Variants of a minibinder against Staphylococcus aureus dephospho-CoA kinase

A phenylalanine on one of the target's helices was the landmark of this site, surrounded in the starting complex by aromatic and aliphatic side chains of the binder. The target was dephospho-CoA kinase from Staphylococcus aureus, which catalyses the last step of coenzyme A synthesis. All structures and outcomes described here were computed, not measured.

Target sequence: MPKVIGLTGGIASGKSTVSELLSVFGFKVVDADKAAREAVKKGSKGLAQVREVFGDEAIDENGEMNRRYMGDLVFNHPEKRLELNAIIHPIVRDIMEEEKQEYLKQGYNVIMDIPLLFENELENTVDEVWVVYTSESIQMDRLMQRNNLSLEDAKARVYSQISIDKKSRMADHVIDNLGDKLELKQNLERLLEEEGYIEKPNYGEED

Starting minibinder, 83 residues: MDLEFLARIFLSEGDRDLVLAFLESFSEEDVLRVLDYADEENDEELWEGLYSAVQRTDPSTVSPKVRRLLATIASRYREFKAR

Modelled complex:
Amino acid sequence: MPKVIGLTGGIASGKSTVSELLSVFGFKVVDADKAAREAVKKGSKGLAQVREVFGDEAIDENGEMNRRYMGDLVFNHPEKRLELNAIIHPIVRDIMEEEKQEYLKQGYNVIMDIPLLFENELENTVDEVWVVYTSESIQMDRLMQRNNLSLEDAKARVYSQISIDKKSRMADHVIDNLGDKLELKQNLERLLEEEGYIEKPNYGEED
Amino acid sequence: MDLEFLARIFLSEGDRDLVLAFLESFSEEDVLRVLDYADEENDEELWEGLYSAVQRTDPSTVSPKVRRLLATIASRYREFKAR
């Protein structure tokens, strides 16, 4: 029976890498970022609602969202941002739900990619929660090196979320990303084999 | 308000004037969080959109805040692409 897995982690934990690997292993990933772009595509229900709420000027001559007009409205007017959010969030939710159901009907296990799963109390929307784990020190190091944050700012970012250690205790499975990408792939393969998602494919290669 | 979703919807196509408007309209801290999110999610479309504004903007024509943010985008884009 196909399962719905909520994939989450902490800031700089490497969740996107795990999501990519899971897709290679045959899971279908439902991604809110992709759904957001789909929500306002030409011909979408979302774009029709944008036109209804914001008027004909919200649609350009090609039938796409008029991004210049809409940007000027929403960047400078908080009330207009709230109106657009009120349209987009339910549409994104519906797109994600429809994709999830289609993949389940096709017999695929589904990954719901949910960055703030615990913070938004979304545990009950999935069958299992998997956490991509790294240490707080690695989170801070990545933020300092990649994003040029001071230690103080990196701490503020990490501590703005539920701690990765607490998330790991609440998870059904923890995917260890303390090492390099090869180790991560191997850790993921072991989990998938142990839980029955993949067969142990190549006994001879491990020798 | 989820500024990360707003940025993805409006900025990924690389419209210079939209990027500049976003950088001017939001606090430096909020913009930096959007950049952190783009890194975390490996959002190449958003990074290319943001970097197109760097390529098309004379820094002497924008506010000091926007100038700093464009420099930050350029630096972090280079690190993003080097991976």
């Amino acid at each position: 029976m196909p399962k719905v897995i909520g994939l989450t982690g902490g800031i700089a934990s490497g969740k996107s890498t795990v999501s990519e690997l899971l897709s290679v292993f045959g899971f279908k990933v439902v991604d809110a970022d992709k759904a957001a772009r789909e929500a306002v595509k030409k011909g979408s229900k979302g774009l029709a609602q944008v036109r209804e709420v914001f008027g004909d000027e919200a649609i350009d001559e090609n039938g796409e969202m008029n991004r210049r007009y809409m940007g000027d409205l929403v960047f400078n007017h908080p009330e207009k941002r709230l109106e657009l959010n009120a349209i987009i969030h339910p549409i994104v939710r519906d797109i994600m739900e429809e994709e999830k159901q289609e993949y389940l009907k096709q017999g695929y296990n589904v990954i719901m990619d949910i960055p703030l799963l615990f913070e938004n109390e979304l545990e009950n929307t999935v069958d299992e929660v998997w956490v991509v784990y790294t240490s707080e020190s690695i989170q801070m190091d990545r933020l300092m090196q990649r994003n040029n944050l001071s230690l103080e700012d990196a701490k503020a970012r990490v501590y703005s979320q539920i701690s990765i250690d607490k998330k790991s205790r609440m998870a059904d499975h923890v995917i260890d990303n303390l090492g390099d990408k090869l180790e991560l792939k191997q850790n993921l393969e072991r989990l998938l084999e142990e839980e029955g998602y993949i067969e142990k494919p190549n006994y001879g290669e491990e020798d | 308000m989820d500024l990360e979703f707003l940025a993805r919807i409006f900025l990924s196509e690389g419209d210079r004037d939209l990027v500049l408007a976003f950088l001017e309209s939001f606090s430096e801290e909020d913009v930096l969080r959007v950049l952190d999110y783009a890194d975390e999610e490996n959002d190449e479309e958003l990074w290319e959109g943001l970097y197109s504004a760097v390529q098309r903007t004379d820094p002497s024509t924008v506010s000091p805040k926007v100038r700093r943010l464009l420099a930050t985008i350029a630096s972090r884009y280079r690190e993003f692409k080097a991976r």

The binder's first two helices lay against the target's Phe75, Arg67 and Arg68, while its acidic third helix reached the target's Lys15, Asn147 and Arg157. Each trial edited the best binder so far, called the baseline, and was compared with it.

In trial 1, the Glu24Gln and Glu79Arg edits were predicted to be neutral for binding. Position 24, on helix 2, had no lasting contact in either form. On helix 5, Glu79 had only grazed the target's Gln145 and Arg146, whereas Arg79 hydrogen-bonded to their backbones and rested against Arg146. The added contacts brought no evident benefit, and the baseline stayed.

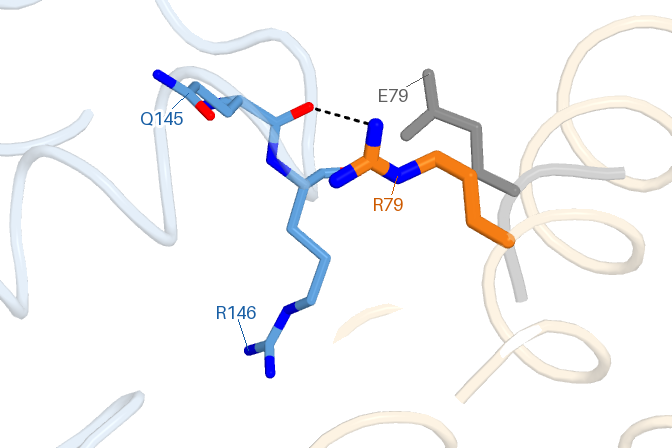
Glu79Arg beside the target's Gln145 and Arg146, with the old side chain gray, the new one orange and target residues blue. Here and below, any dashes link polar atoms that lie close in one sampled model; the discussion ignores those that don't recur across predictions.

For the Ala21Asn, Ser25Ala and Glu45Leu variant of trial 2, predicted affinity rose slightly. On helix 2, Asn21 traded contact with the target's Phe75 for a hydrogen bond to its Asp72, while Ala25 stayed on Phe75 without serine's bond to the target's Asn76. On helix 4, Leu45 replaced a salt bridge to the target's Arg37 with packing. Their separate contributions were unknown, and all three entered the baseline.

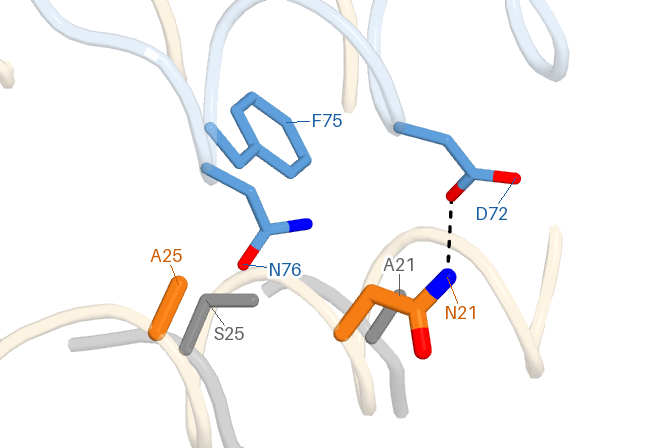
Ser25Ala and Ala21Asn with the target's Asp72, Phe75 and Asn76.

In trial 3, computed affinity following Leu6Trp, Leu18Tyr and Arg33Phe turned out far lower. The variant could not be placed reliably on the target and was dropped. In the baseline, Leu6 had touched the target's Arg81, Leu18 had fitted among its Arg67, Arg68, Gly71 and Phe75, and Arg33 had sat near its Arg157. Bulky rings may have crowded the leucine sites, outweighing any relief of repulsion between the arginines.

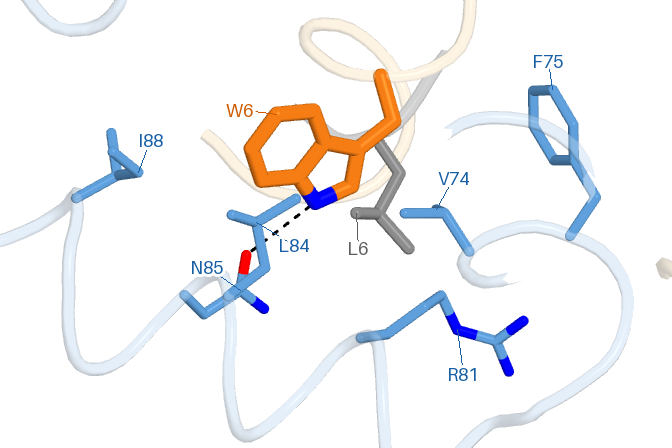
Leu6Trp among target residues including Phe75, Arg81 and Leu84.

The modelled effect of Tyr37Pro and Arg83Trp on binding, in trial 4, was neutral. Pro37, in helix 3, lost tyrosine's hydrogen bond to the target's Asp33, and nearby Glu41 lost its salt bridge to the target's Lys15. At the binder's C-terminus, Trp83 removed a positive charge near the target's Arg146 and lay against its Lys181. Gains and losses may have cancelled, and neither edit was kept.

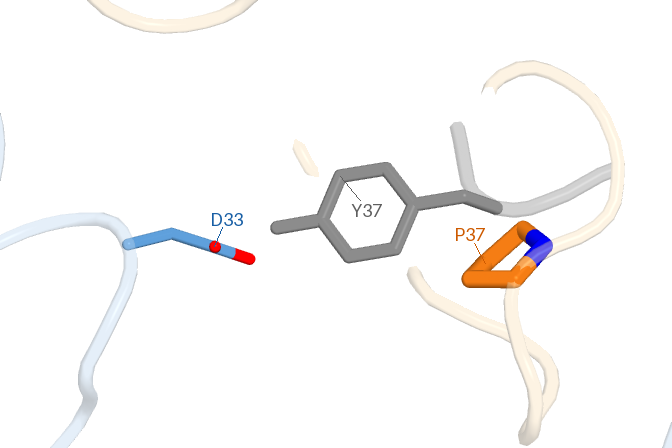
Tyr37Pro next to the target's Asp33.

With Arg8His and Arg83Gly made in trial 5, the binder was expected to bind better. Arg8, on helix 1, had formed a salt bridge with the target's Asp33 but sat close to its positive Arg37. His8 packed against both and hydrogen-bonded to Arg37. Gly83 made no stable contact, ending the approach of Arg83 to the target's Arg146. Reduced repulsion at either place could explain the gain, and both edits joined the baseline.

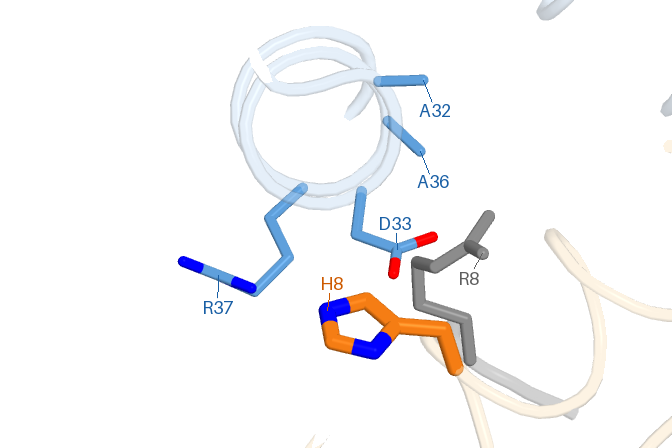
Arg8His with the target's Ala32, Asp33, Ala36 and Arg37.

In trial 6, Phe22Ile and Glu40Asn were predicted to hurt binding severely. Ile22, on helix 2, still touched the target's Phe75, but could offer no ring-to-ring packing. On helix 3, Glu40 had bonded through its backbone to the target's Ser16, whereas Asn40 engaged the target's Ile11 and Ala12. The binder's Phe5 also lost packing on the target's Ala36, His89 and Val92, suggesting a wider shift. The pair was discarded.

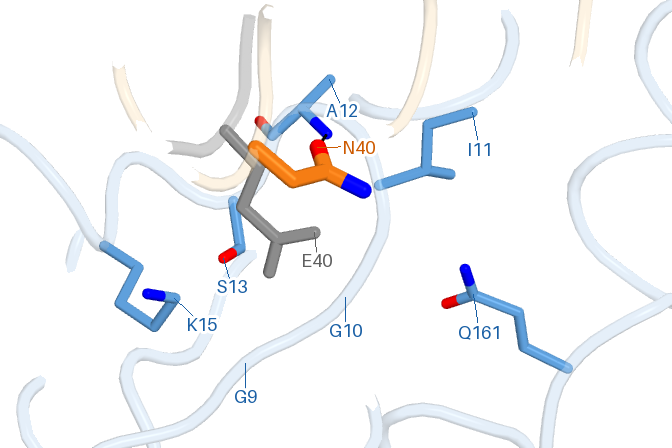
Glu40Asn beside target residues including Ile11, Ala12 and Lys15.

For the Ile9Met and Asp36Phe variant of trial 7, modelled affinity fell. Met9, on helix 1, kept the backbone hydrogen bond to the target's Arg67 but packed on its Met65 instead of Ala36. Phe36, on helix 3, exchanged a salt bridge with the target's Arg157 for contact with its Ile11, Ala12, Leu143 and Asn147. Broader packing may not have repaid the lost charge pair, and the baseline stood.

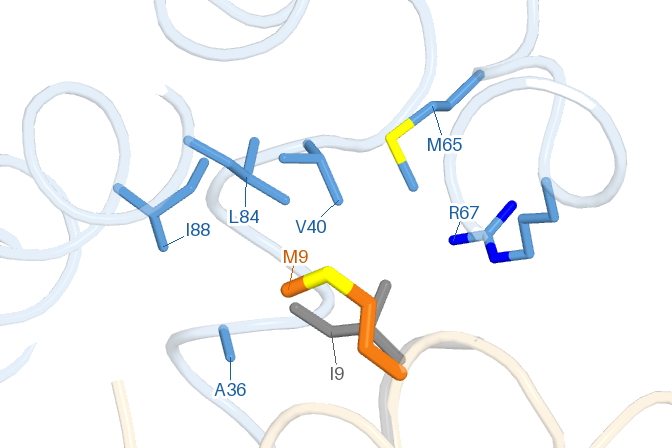
Ile9Met among target residues including Ala36, Met65 and Arg67.

In trial 8, predicted affinity following Asp17Glu, Tyr37Glu and Glu40Asp turned out essentially unchanged. Glu17, on helix 2, touched the target's Arg68 without the former salt bridge, and Glu37 gave up tyrosine's contacts with the target's Asp33 and Pro115. Asp40 hydrogen-bonded to the target's Ala12 and Lys15 and paired with its Arg146, perhaps offsetting those losses. None was carried forward.

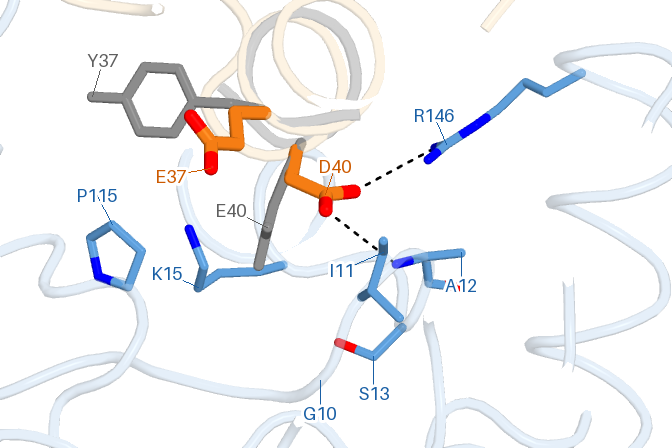
Glu40Asp and Tyr37Glu with target residues including Ala12, Lys15, Pro115 and Arg146.

The computed effect of Ile9Asp, Glu13Val and Ala25Trp, in trial 9, was a large reduction in binding. No trustworthy arrangement of the complex emerged, so only the old contacts offered clues. Asp9 put a charge where isoleucine had packed on the target's Ala36, Val13 removed a loop acid paired with the target's Arg67, and Trp25 added bulk beside the target's Phe75. Any of these could have been responsible, and all were dropped.

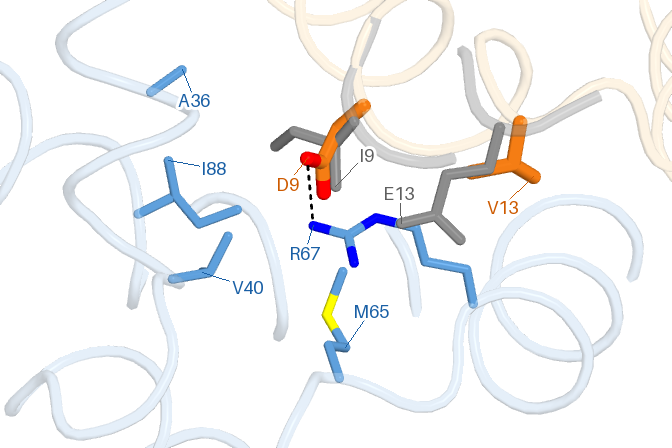
Ile9Asp and Glu13Val near target residues including Ala36, Arg67 and Ile88.

With Met1Asn, Phe26Trp and Asp36Tyr made in trial 10, the binder was expected to bind less well. The N-terminal Asn1 lost methionine's contact with the target's Pro115. Trp26, in a loop, stayed against the target's Phe75 and Arg81 and added a hydrogen bond to the Phe75 backbone. Tyr36 reached the target's Ile11 and Ala12 but, like Phe36, forfeited the salt bridge to its Arg157, a plausible shared cost. The baseline was retained.

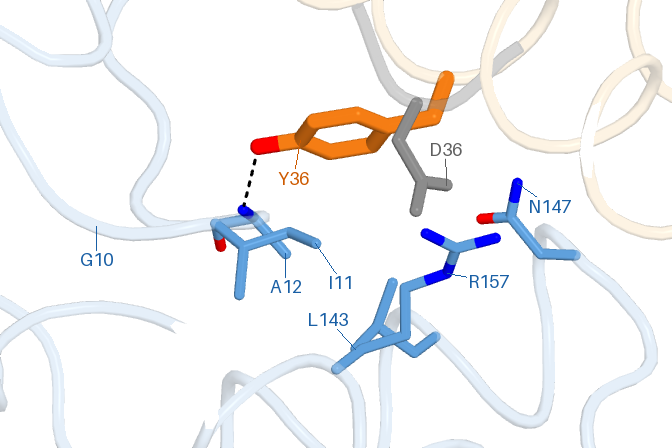
Asp36Tyr with target residues including Ile11, Ala12, Asn147 and Arg157.

In trial 11, His8Lys and Phe22Leu were predicted to weaken binding greatly. Lys8 formed a salt bridge with the target's Asp33 but no longer packed on its Arg37, keeping a hydrogen bond to it through the backbone. Leu22, like Ile22 before it, met the target's Phe75 without an aromatic face. The loss of either ring may have mattered, and neither edit was adopted.

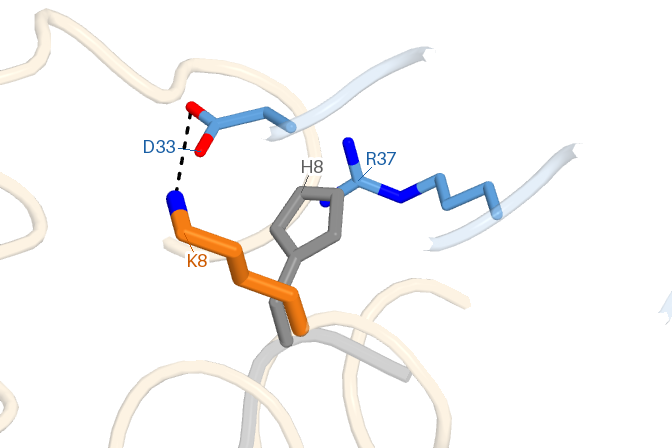
His8Lys beside the target's Asp33 and Arg37.

For the His8Tyr and Phe10Gln variant of trial 12, computed affinity fell steeply. The binder found no dependable position on the target, and the variant was set aside. Phe10, on helix 1, had nestled among the target's Met65, Arg67, Met70, Gly71, Val74, Phe75 and Leu84. A polar amide probably suited that largely nonpolar pocket poorly, although the larger ring at position 8 may also have interfered.

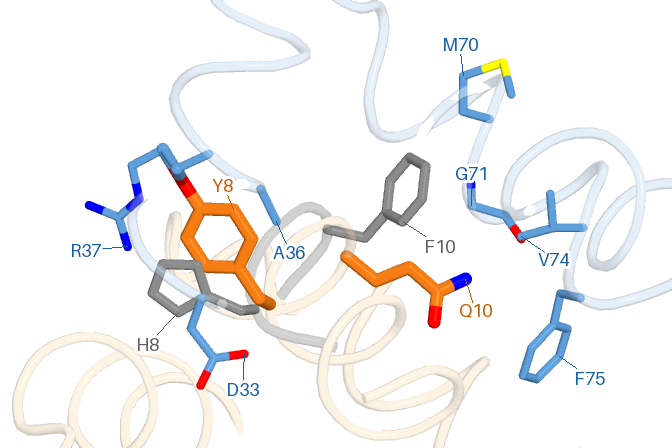
Phe10Gln and His8Tyr with target residues including Arg37, Met70, Val74 and Phe75.

In trial 13, modelled affinity following Leu11Val and Asn42Gly turned out about the same. The shorter Val11, on helix 1, only brushed the target's Phe75, where leucine had packed. Gly42, in the loop after helix 3, gave up a hydrogen bond to the target's Glu20. Both contacts seemed dispensable, though new ones from the binder's Asp36 and Glu40 may have compensated. The baseline did not change.

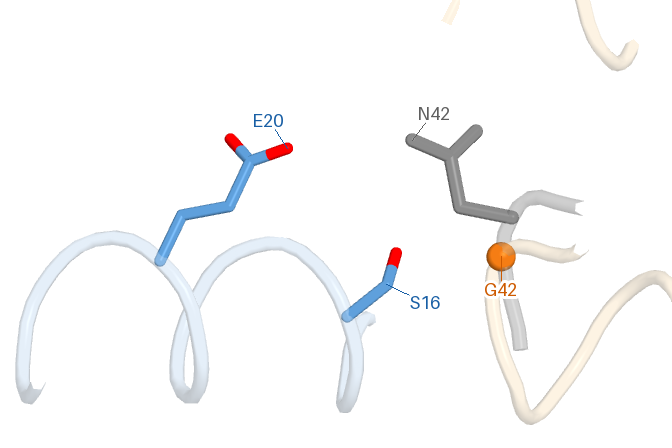
Asn42Gly near the target's Ser16 and Glu20.

The predicted effect of Phe5Met and Asn42Asp on binding, in trial 14, was neutral. Phe5, on helix 1, had spanned the target's Ala32, Ala36, His89 and Val92, of which Met5 retained only Ala36. Asp42 leaned on the target's Ser16 and set a negative charge near its Glu20, formerly a hydrogen-bond partner. These apparent losses did not explain the level result, and the edits were not kept.

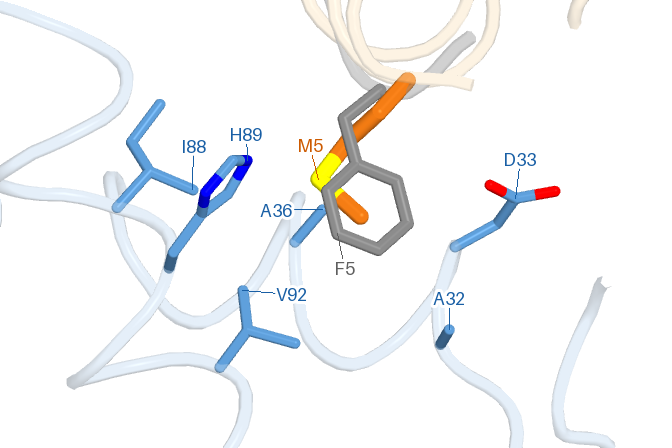
Phe5Met among target residues including Ala32, Ala36, His89 and Val92.

With Met1Ser and Tyr37Arg made in trial 15, the binder was expected to bind about equally well. Ser1 let go of the target's Pro115, and the new arginine merely skimmed that proline, without tyrosine's hydrogen bond to the target's Asp33. Together with the proline and glutamate variants, this suggested that binder position 37 was tolerant. The baseline again stayed.

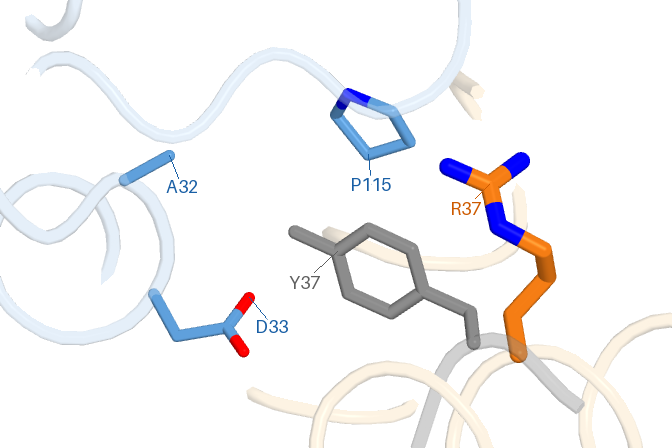
Tyr37Arg with the target's Ala32, Asp33 and Pro115.

In trial 16, Phe5Met and Ser75Arg were predicted to help binding slightly. Met5 kept phenylalanine's packing on the target's Ala36 and Val92, though not on Ala32 or His89. On helix 5, where Ser75 had made no regular contact, Arg75 hydrogen-bonded to the backbone of the target's Arg146. The longer reach of arginine was a plausible source of the gain, but neither edit was tested alone. Both were carried forward.

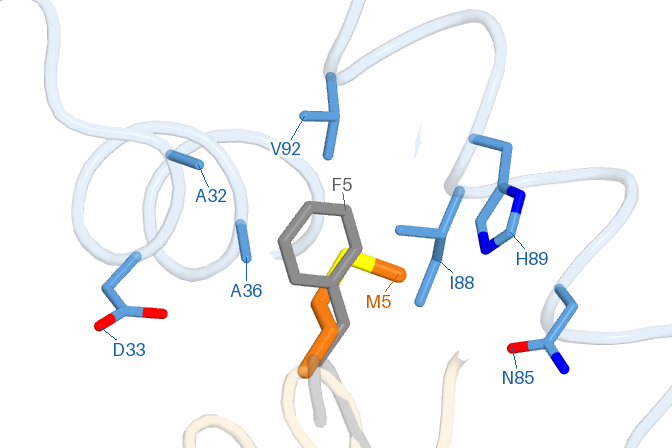
Phe5Met beside target residues including Ala36, Ile88, His89 and Val92.

For the His8Arg, Phe22Trp and Arg76Tyr variant of trial 17, predicted affinity fell. Arg8 regained its salt bridge to the target's Asp33, along with the likely repulsion from its Arg37. The larger Trp22 remained on the target's Phe75. Tyr76, on helix 5, left the target's Arg146 and hydrogen-bonded to its Arg157 instead of Asn147, while the binder's Arg75 lost its bond to Arg146. The causes could not be separated, and the edits were dropped.

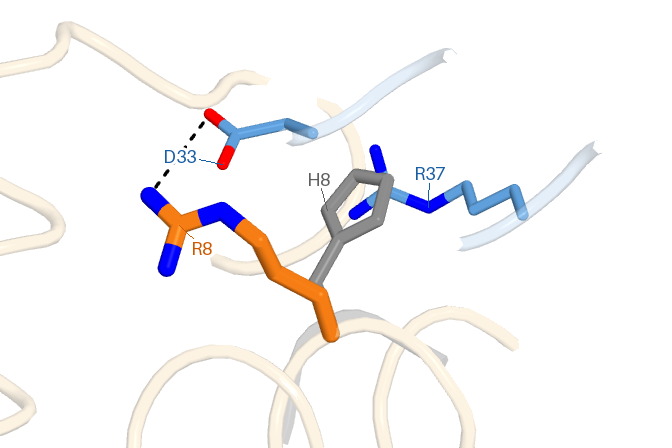
His8Arg next to the target's Asp33 and Arg37.

The best design overall came from trial 16 and carried Phe5Met, Arg8His, Ala21Asn, Ser25Ala, Glu45Leu, Ser75Arg and Arg83Gly. It was predicted to bind far better than the start, with a confidently modelled interface.

Final sequence: MDLEMLAHIFLSEGDRDLVLNFLEAFSEEDVLRVLDYADEENDELLWEGLYSAVQRTDPSTVSPKVRRLLATIARRYREFKAG

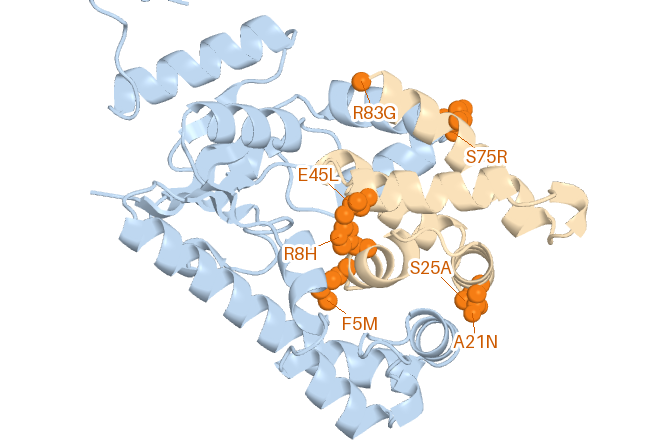
The whole final complex, with the target pale blue, the binder pale orange and side chains that differ from the start as orange spheres.

The predictions favored a nonpolar core on the binder's first two helices, with Phe10 in the pocket beside the target's Phe75, Leu6 and Ile9 nearby, and Leu18, Phe22, a small Ala25 and the loop residue Phe26 around that target ring. Outside the core they favored a compact, largely uncharged His8 against the target's Asp33 and Arg37, and acids at binder positions 13, 15 and 36 facing the target's Arg67, Arg68 and Arg157 respectively. Hydrogen-bond donors at binder positions 21 and 75 accompanied slight gains, while positions 37 and 42 accepted varied side chains.

The predictions disfavored variants with polar residues at binder positions 9 or 10, large rings at 6, 18 or 25, aromatics in place of Asp36, a return to positive charge at 8, or any tested replacement of Phe22. Each of those edits came with others, so these preferences remained inferences from combined changes.